Target, adenylate kinase from Haloferula: MPLRLILLGPPASGKGTQGRRIAEREGLAYLSTGALLREALEQGGTLSEEIRPILARGGYIADGTMCQILEPWLQTHHATGWVLDGFPRTLVQDNFLRDWLAKVDCEVDAAVALDVPKEDLIARIHDRVECPDCRWSGRRCDSVAGRCPKCGGPAGPRADDDLDNFLHRFDEFVLHAVPVIERYAGLDRLIRAEATGGIEVVADGIREQIQRFIQDGQEA

Starting design, a 66-residue minibinder: QRERYERELEEQMERAVARMRERYGGSPELERRLREVYEYQKEVSRKYPLRYLPDGSFPFDLRIFQ

Predicted starting complex, target first:
Amino acid sequence: MPLRLILLGPPASGKGTQGRRIAEREGLAYLSTGALLREALEQGGTLSEEIRPILARGGYIADGTMCQILEPWLQTHHATGWVLDGFPRTLVQDNFLRDWLAKVDCEVDAAVALDVPKEDLIARIHDRVECPDCRWSGRRCDSVAGRCPKCGGPAGPRADDDLDNFLHRFDEFVLHAVPVIERYAGLDRLIRAEATGGIEVVADGIREQIQRFIQDGQEA
Amino acid sequence: QRERYERELEEQMERAVARMRERYGGSPELERRLREVYEYQKEVSRKYPLRYLPDGSFPFDLRIFQ
């Protein structure tokens, strides 16, 4: 049976890295809101015209607009296994997703929430680097003399990794994503993963919890 | 039933506030804003009937949130 997961976590939690690992290991499609927005802009049309000026000024895409952008993907892929990264980010978005899936006899099987103490996330922001040439990102210690290990280009701080930006994004996570996490906890469909260790340790722990979740569902 | 849905939302809200205080070092301002998120959800449910209570249904109308 295809597994359908949503992924939640605070900024700098490694959510994207872990989401791709989950999808790879479980044979699921991986979809991020960033990819959806880029595709919508490239395709043009009414939605592209609506979102382009908002993104150009650094604004927020309204919940309704995000749901419109996701809907064509759902029409094509709802029955497959997948990991959604970055949607839902709010109770409104979750309401849309669950309502839409219910109409086609599908559901979100579980939410995977990455749990990292705030202080650890702040430390990660200070240590995080990226390569603008090939889009590699990692820790400062993973670079080679300030250079990208993938392409040899410059590896430096991300443009948006200052503390004030992080604190704002963290507050947004608490205000809008934590309610989604607590909803799935109340539904007994939450996988809460400790994400303080290294990438592989965290990925292994998530895999074990997913397998446990699958086994518990099979016994019901 | 709308009363059950709103009661469940209030229970979810209190858990979210408790989690914020325990795990994330909340402030009176952040707590107030979190409670406003749940009040907004209740306002939406009052304006648009919910089929998801207790079955989890919620009619989606994109115009509500634009």
């Amino acid at each position: 049976m295809p597994l359908r997961l949503i992924l939640l976590g605070p900024p700098a939690s490694g959510k994207g890295t872990q989401g791709r690992r989950i999808a790879e290991r479980e044979g699921l499609a991986y979809l991020s809101t960033g990819a959806l927005l880029r595709e919508a802009l490239e395709q043009g049309g009414t939605l592209s015209e609506e979102i382009r000026p908002i993104l150009a000024r650094g604004g927020y895409i309204a919940d309704g607009t995000m749901c419109q952008i996701l809907e064509p993907w759902l029409q094509t892929h709802h029955a497959t296994g997948w990991v959604l990264d970055g949607f839902p980010r709010t109770l409104v978005q979750d309401n849309f997703l669950r309502d839409w899936l219910a109409k086609v006899d599908c559901e979100v099987d579980a939410a995977v929430a990455l749990d990292v103490p705030k202080e650890d996330l702040i430390a990660r922001i200070h240590d995080r680097v990226e390569c603008p040439d090939c889009r590699w990102s990692g820790r400062r210690c993973d670079s080679v003399a300030g250079r990208c290990p993938k392409c040899g280009g410059p590896a430096g701080p991300r443009a948006d990794d200052d503390l004030d930006n992080f604190l704002h994004r963290f507050d947004e996570f608490v205000l809008h994503a934590v309610p989604v996490i607590e909803r799935y906890a109340g539904l007994d469909r939450l996988i809460r993963a400790e994400a303080t260790g290294g990438i592989e340790v965290v990925a292994d722990g998530i895999r074990e919890q997913i397998q446990r979740f699958i086994q518990d569902g099979q016994e019901a | 039933q709308r009363e059950r849905y709103e009661r469940e939302l209030e229970e979810q809200m209190e858990r979210a506030v408790a989690r914020m205080r325990e795990r994330y070092g909340g402030s009176p301002e952040l707590e107030r804003r979190l409670r406003e998120v749940y009040e907004y959800q209740k306002e939406v449910s009052r304006k648009y009937p919910l089929r998801y209570l207790p079955d989890g249904s919620f009619p989606f109308d994109l115009r509500i949130f634009q």

The site was mostly helical. It included the target's nonpolar F170, F173, V174, L175, V178 and P179, a mixed stretch from L91 to K103, and the nearby strand residues D115 and R192. All structures and outcomes below came from modelling, so they are plausible but untested. Each candidate carried substitutions in the binder and was compared with the template, the best design up to that point.

## Candidate 1

With L34I+F58S+L62K, predicted binding was much weaker. The original side chains had rested against the target's L175 and P179, N95, and Q68, respectively. The candidate could not be placed reliably, leaving its contacts unknown.

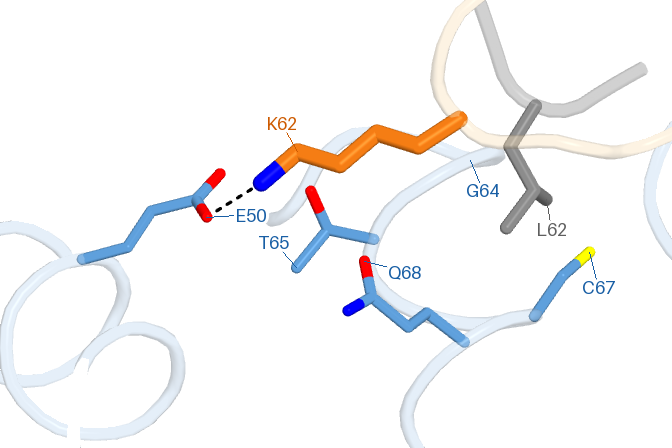
L62K near target C67 and Q68, with the old side chain gray, the new one orange and target residues blue. Here and below, any dashes link polar atoms that lie close in one sampled model; the description keeps to bonds found in a majority of the models.

## Candidate 2

Q41L+F58I was predicted to be deleterious. Binder Q41 had touched target L91, and F58 target N95. Leucine might seem a natural partner for L91, but no dependable binding mode emerged.

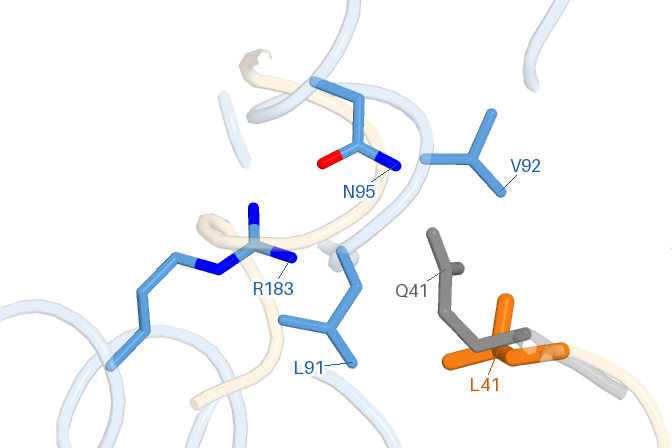
Q41L on the template's pose, near target L91 and N95.

## Candidate 3

M20F+Y24R+S27D+V37A made predicted affinity fall sharply. Binder M20 had met target V174, while Y24 covered F170, F173 and V174; the other two positions made little contact. A charged arginine plausibly suited this nonpolar patch poorly, though the complex was too uncertain to confirm it.

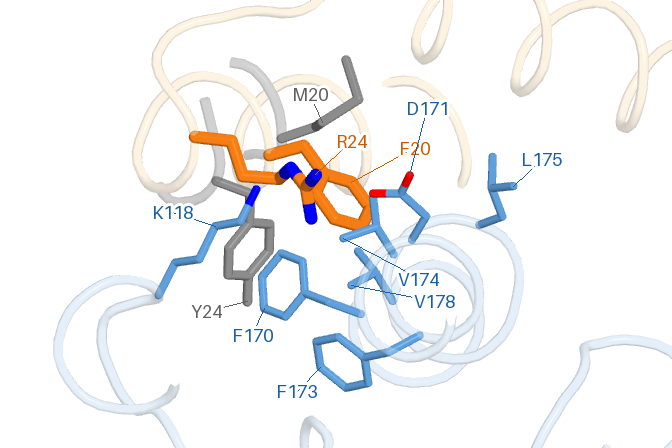
Y24R and M20F on the template's pose, near target F170, F173 and V174.

## Candidate 4

The modelled interface deteriorated badly with R19E+L34R+F60V. Glutamate reversed the charge that had paired with target D115, arginine replaced a leucine facing L175 and P179, and valine shrank a side chain touching C67 and F96. No credible arrangement was found.

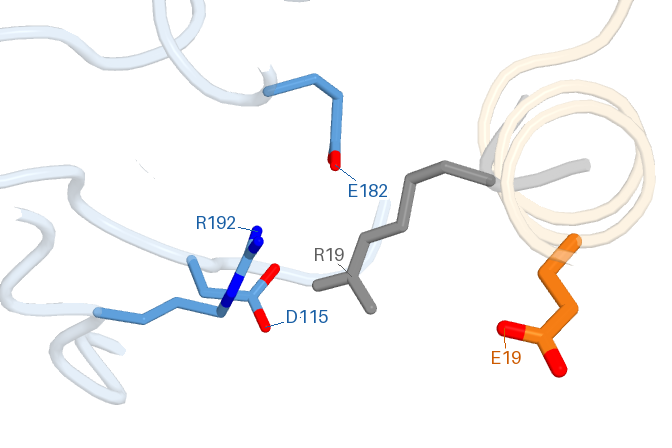
R19E on the template's pose, near target D115 and R192.

## Candidate 5

A16K+Y38M+G56D was predicted to diminish binding greatly. Of the three, only Y38 had made firm contact, with target P179. Aromatic rings often stack well on proline, but with the binder's position unresolved, the cause stayed open.

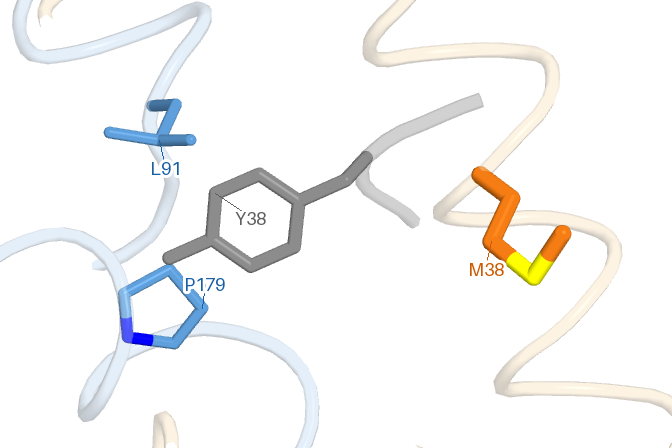
Y38M beside target L91 and P179.

## Candidate 6

For R19E+Y24T+Q41H+F60Y, predicted affinity dropped steeply. The replaced residues had reached target D115, the F170 patch, L91 and F96, among others. Threonine was probably too short to cover that patch as tyrosine had, although the model offered no trustworthy structure.

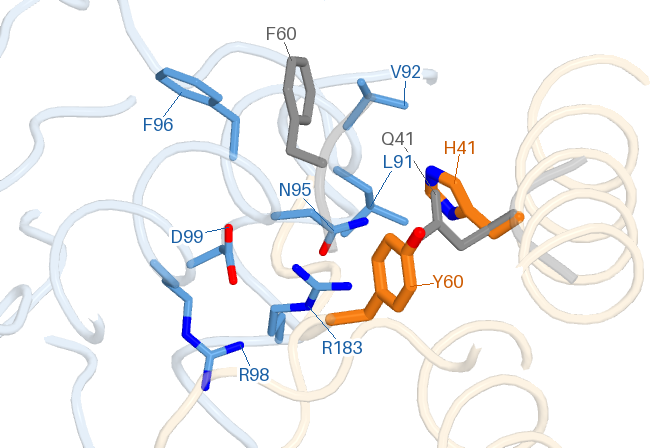
F60Y and Q41H on the template's pose, near target L91, N95 and F96.

## Candidate 7

R19S+Y24F+Y52F+L62P was predicted to be neutral. Binder F24 kept the tyrosine's contacts and added target V178, suggesting that the ring mattered more than its hydroxyl. S19 gave up the salt bridge to target D115, F52 the hydrogen bonds to D99, and P62 the contact with Q68, all without net cost. The template was unchanged.

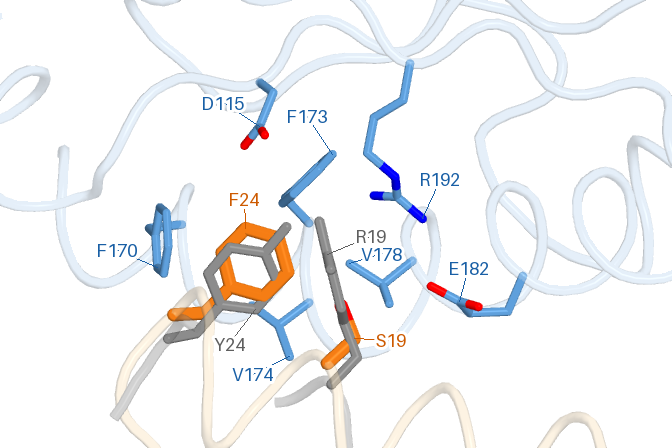
Y24F and R19S with target F170, F173, V174, V178 and D115.

## Candidate 8

A16L+L30M+L34I+Y52F gave far weaker predicted binding. Binder L30 had lain against target D171, V174 and L175, alongside L34. The new contacts could not be established, but Y52F had been tolerated in candidate 7, whereas L34I had also featured in candidate 1.

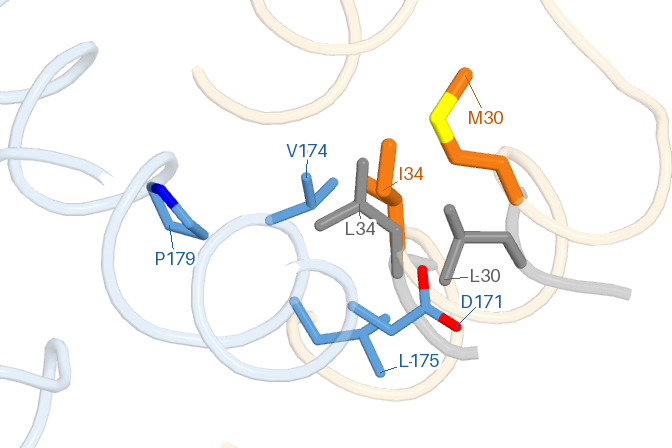
L30M and L34I beside target V174, L175 and P179.

## Candidate 9

Predicted affinity fell with R19Y+L30F. Tyrosine could not keep the salt bridge to target D115, but neither had the tolerated serine. Crowding by the new rings was conceivable, though the docking was too doubtful to tell.

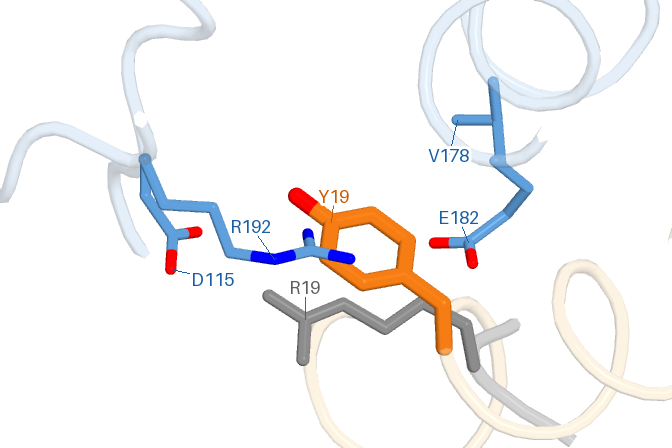
R19Y near target D115, E182 and R192.

## Candidate 10

The modelled interface improved with R15A+P59T+F60Y+F65Y, which became the template. Binder A15 sat against target E182, and T59 against N95 and D99, where the old residues had made only glancing contact. Y60 left target C67 and F96, while Y65 stayed on V92. Binder L53 and S57 also engaged target R98, the latter by a hydrogen bond. Closer fit along this stretch may have helped, but no substitution was tested alone.

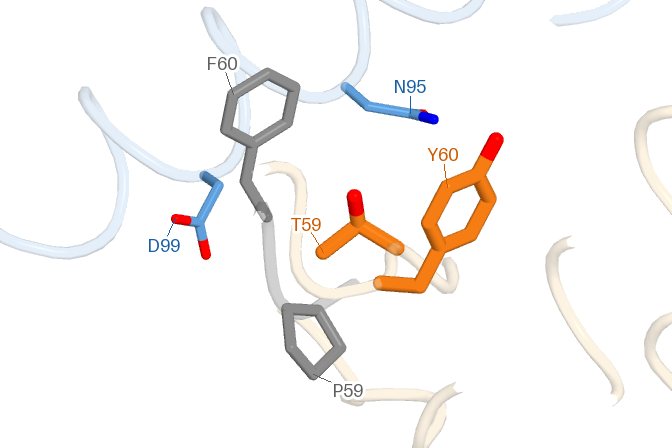
F60Y and P59T near target N95 and D99, with the old binder overlaid on the new pose.

## Candidate 11

Q12L+Y24T+L30M+L34Y was predicted to be strongly deleterious. Binder Q12 had touched target R183, and the other three had together covered much of the surface from F170 to P179. Remodelling that cover may have been too disruptive; the binder found no convincing placement.

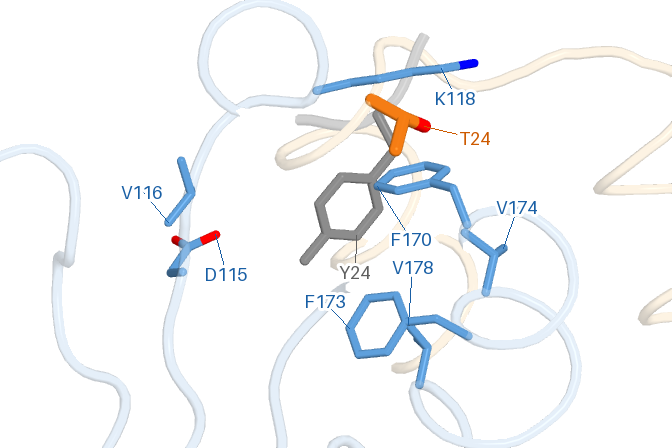
Y24T on the template's pose, near target F170, F173 and V174.

## Candidate 12

M20L+T59E+Y65F left predicted binding about level and was not kept. L20 only grazed target V174, E59 lost N95 and D99, and F65 retained V92. The threonine's contacts and the tyrosine's hydroxyl thus appeared dispensable here.

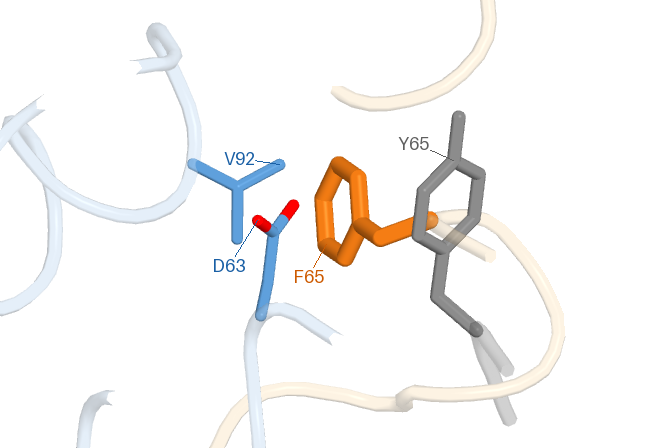
Y65F near target V92, with the old binder overlaid on the new pose.

## Candidate 13

R33M+Q41L+Q66K was predicted to diminish binding, and the binder shifted to a different pose. M33 left target L175 for I122, I125, H126 and L163, while L41 left L91 for K118. Position 66 made no lasting contact either way. The added nonpolar side chains may have favored a competing, poorer arrangement.

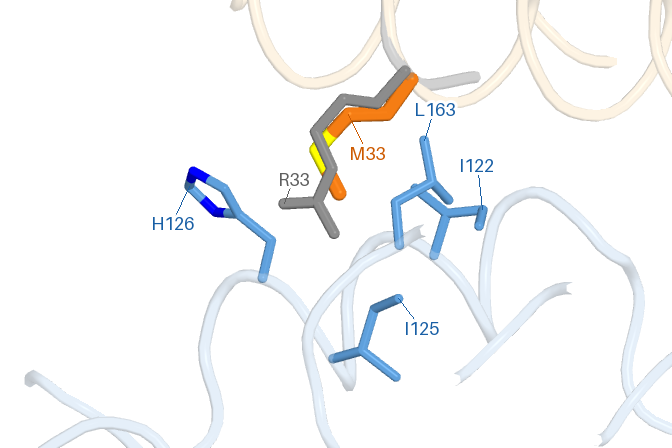
R33M among target I122, I125, H126 and L163, with the old binder overlaid on the new pose.

## Candidate 14

With R23T+L34I, the modelled interface deteriorated severely. T23 lost the salt bridges to target D115 and E194. I34 kept target L175 but lost P179, and binder L30 came away from D171 and L175. Isoleucine branches closer to the backbone than leucine, which may have spoiled the fit, though the lost charge could also have contributed.

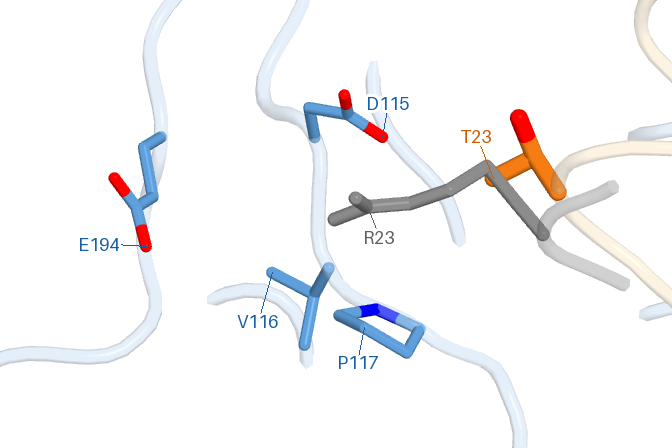
R23T near target D115, P117 and E194.

## Candidate 15

R19F+S57T+T59S+Q66R brought no real change in predicted affinity, so the template stood. F19 traded the salt bridge to target D115 for contact with V178 and still touched R192. T57 kept the hydrogen bond to target R98 and reached L187, S59 loosened from N95 and D99, and R66 remained unengaged.

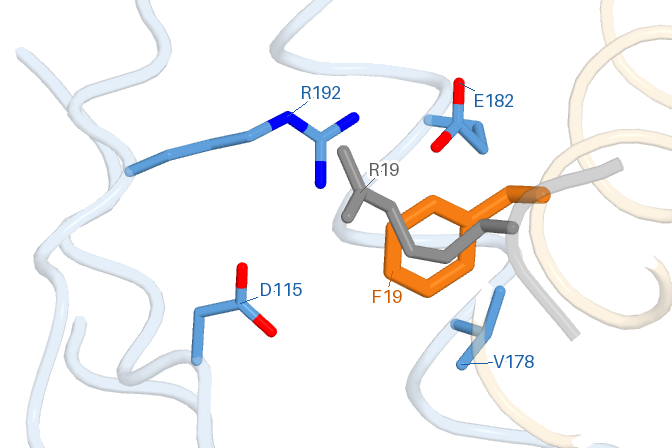
R19F among target D115, V178, E182 and R192.

## Candidate 16

A15L+R19Q+F58S was predicted to boost binding and became the template. Q19 moved from target D115 and R192 to E182, which L15 only brushed. S58 preserved a backbone hydrogen bond to target R98, which needed no aromatic ring. Removing the charge at 19 may have eased repulsion from target R192, but that was at most a partial explanation: binder R23 now approached R192, and other uncharged replacements had brought no gain.

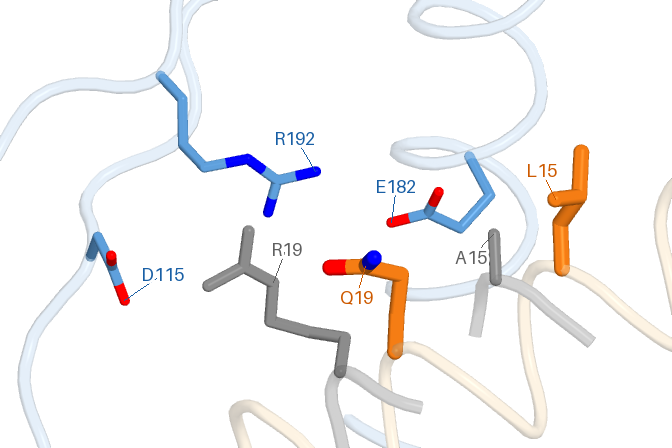
R19Q and A15L near target D115, E182 and R192.

## Candidate 17

Predicted binding was much weaker with L34I+L62K. Again I34 held target L175 but lost P179. L62, by now nestled against target V92 and F96, became a lysine touching F96 and D99. Losing nonpolar contact at both positions could explain the drop. Every candidate containing L34I had fared far worse, though always with other substitutions present.

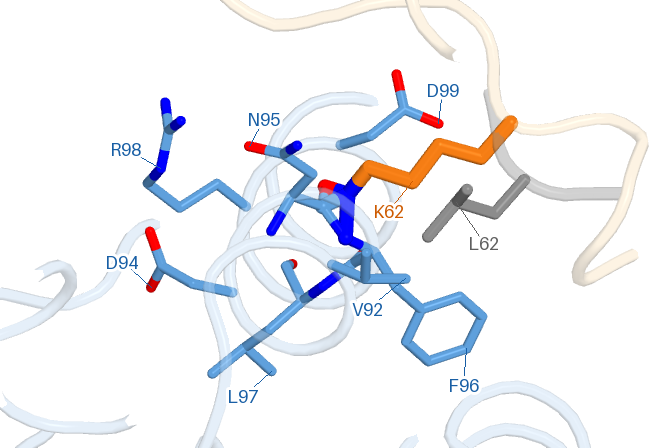
L62K near target V92, F96 and D99.

## Candidate 18

Predicted affinity rose with L15A+D61P, and both substitutions were kept. Position 15 still just skimmed target E182. P61 sacrificed a salt bridge to target K103 but removed a negative charge close to D99. Binder I64 gained contact with target C67 and Q68, including a backbone hydrogen bond to Q68. Proline may have stiffened the loop favorably, although its effect was not isolated.

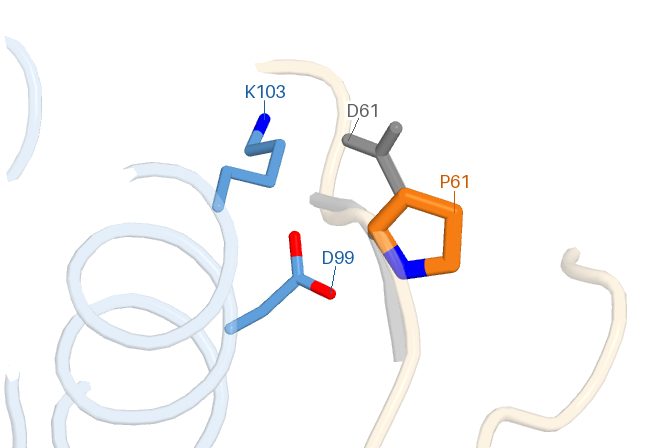
D61P near target D99 and K103.

## The resulting design

Candidate 18 was the best overall: QRERYERELEEQMEAAVAQMRERYGGSPELERRLREVYEYQKEVSRKYPLRYLPDGSSTYPLRIYQ

It carried R15A+R19Q+F58S+P59T+F60Y+D61P+F65Y, with a confidently modelled interface and much stronger predicted binding than the starting design.

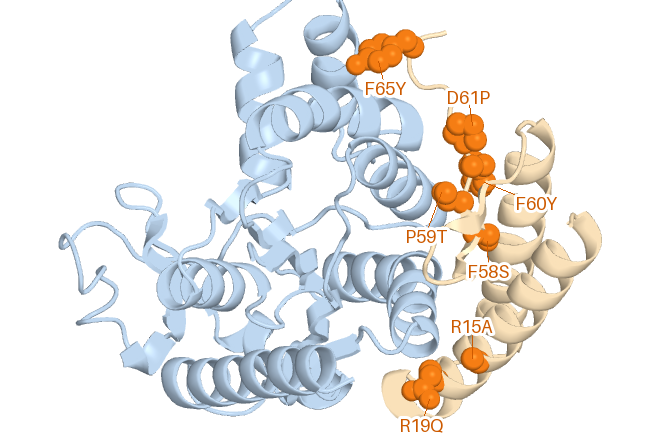
The final complex, with the target pale blue, the binder pale orange and side chains differing from the start as orange spheres.

## What the predictions favor

The predictions favored keeping the binder's helical contacts with the target's F170 to P179 surface. That meant an aromatic ring at 24, leucine at 30 and 34, and Y38 against target P179 and L91. Binder R23 paired with target D115, R33 with E172, and Q41 touched L91. Position 19 accepted varied uncharged side chains, with glutamine in the best design.

Along the target's N95, R98 and D99, the predictions favored small polar residues at binder positions 57 to 59, followed by Y60 hydrogen bonding to N95 and proline at 61. Nonpolar L62 and I64 covered target F96 and its neighbors, and Y65 hydrogen bonded to target E71.

Candidates fared poorly when they removed the ring at 24, replaced L30 or L34 even conservatively, shortened R23, altered Q41, or placed glutamate at 19 or lysine at 62. Because substitutions always came in groups, these are patterns to avoid rather than proven individual effects.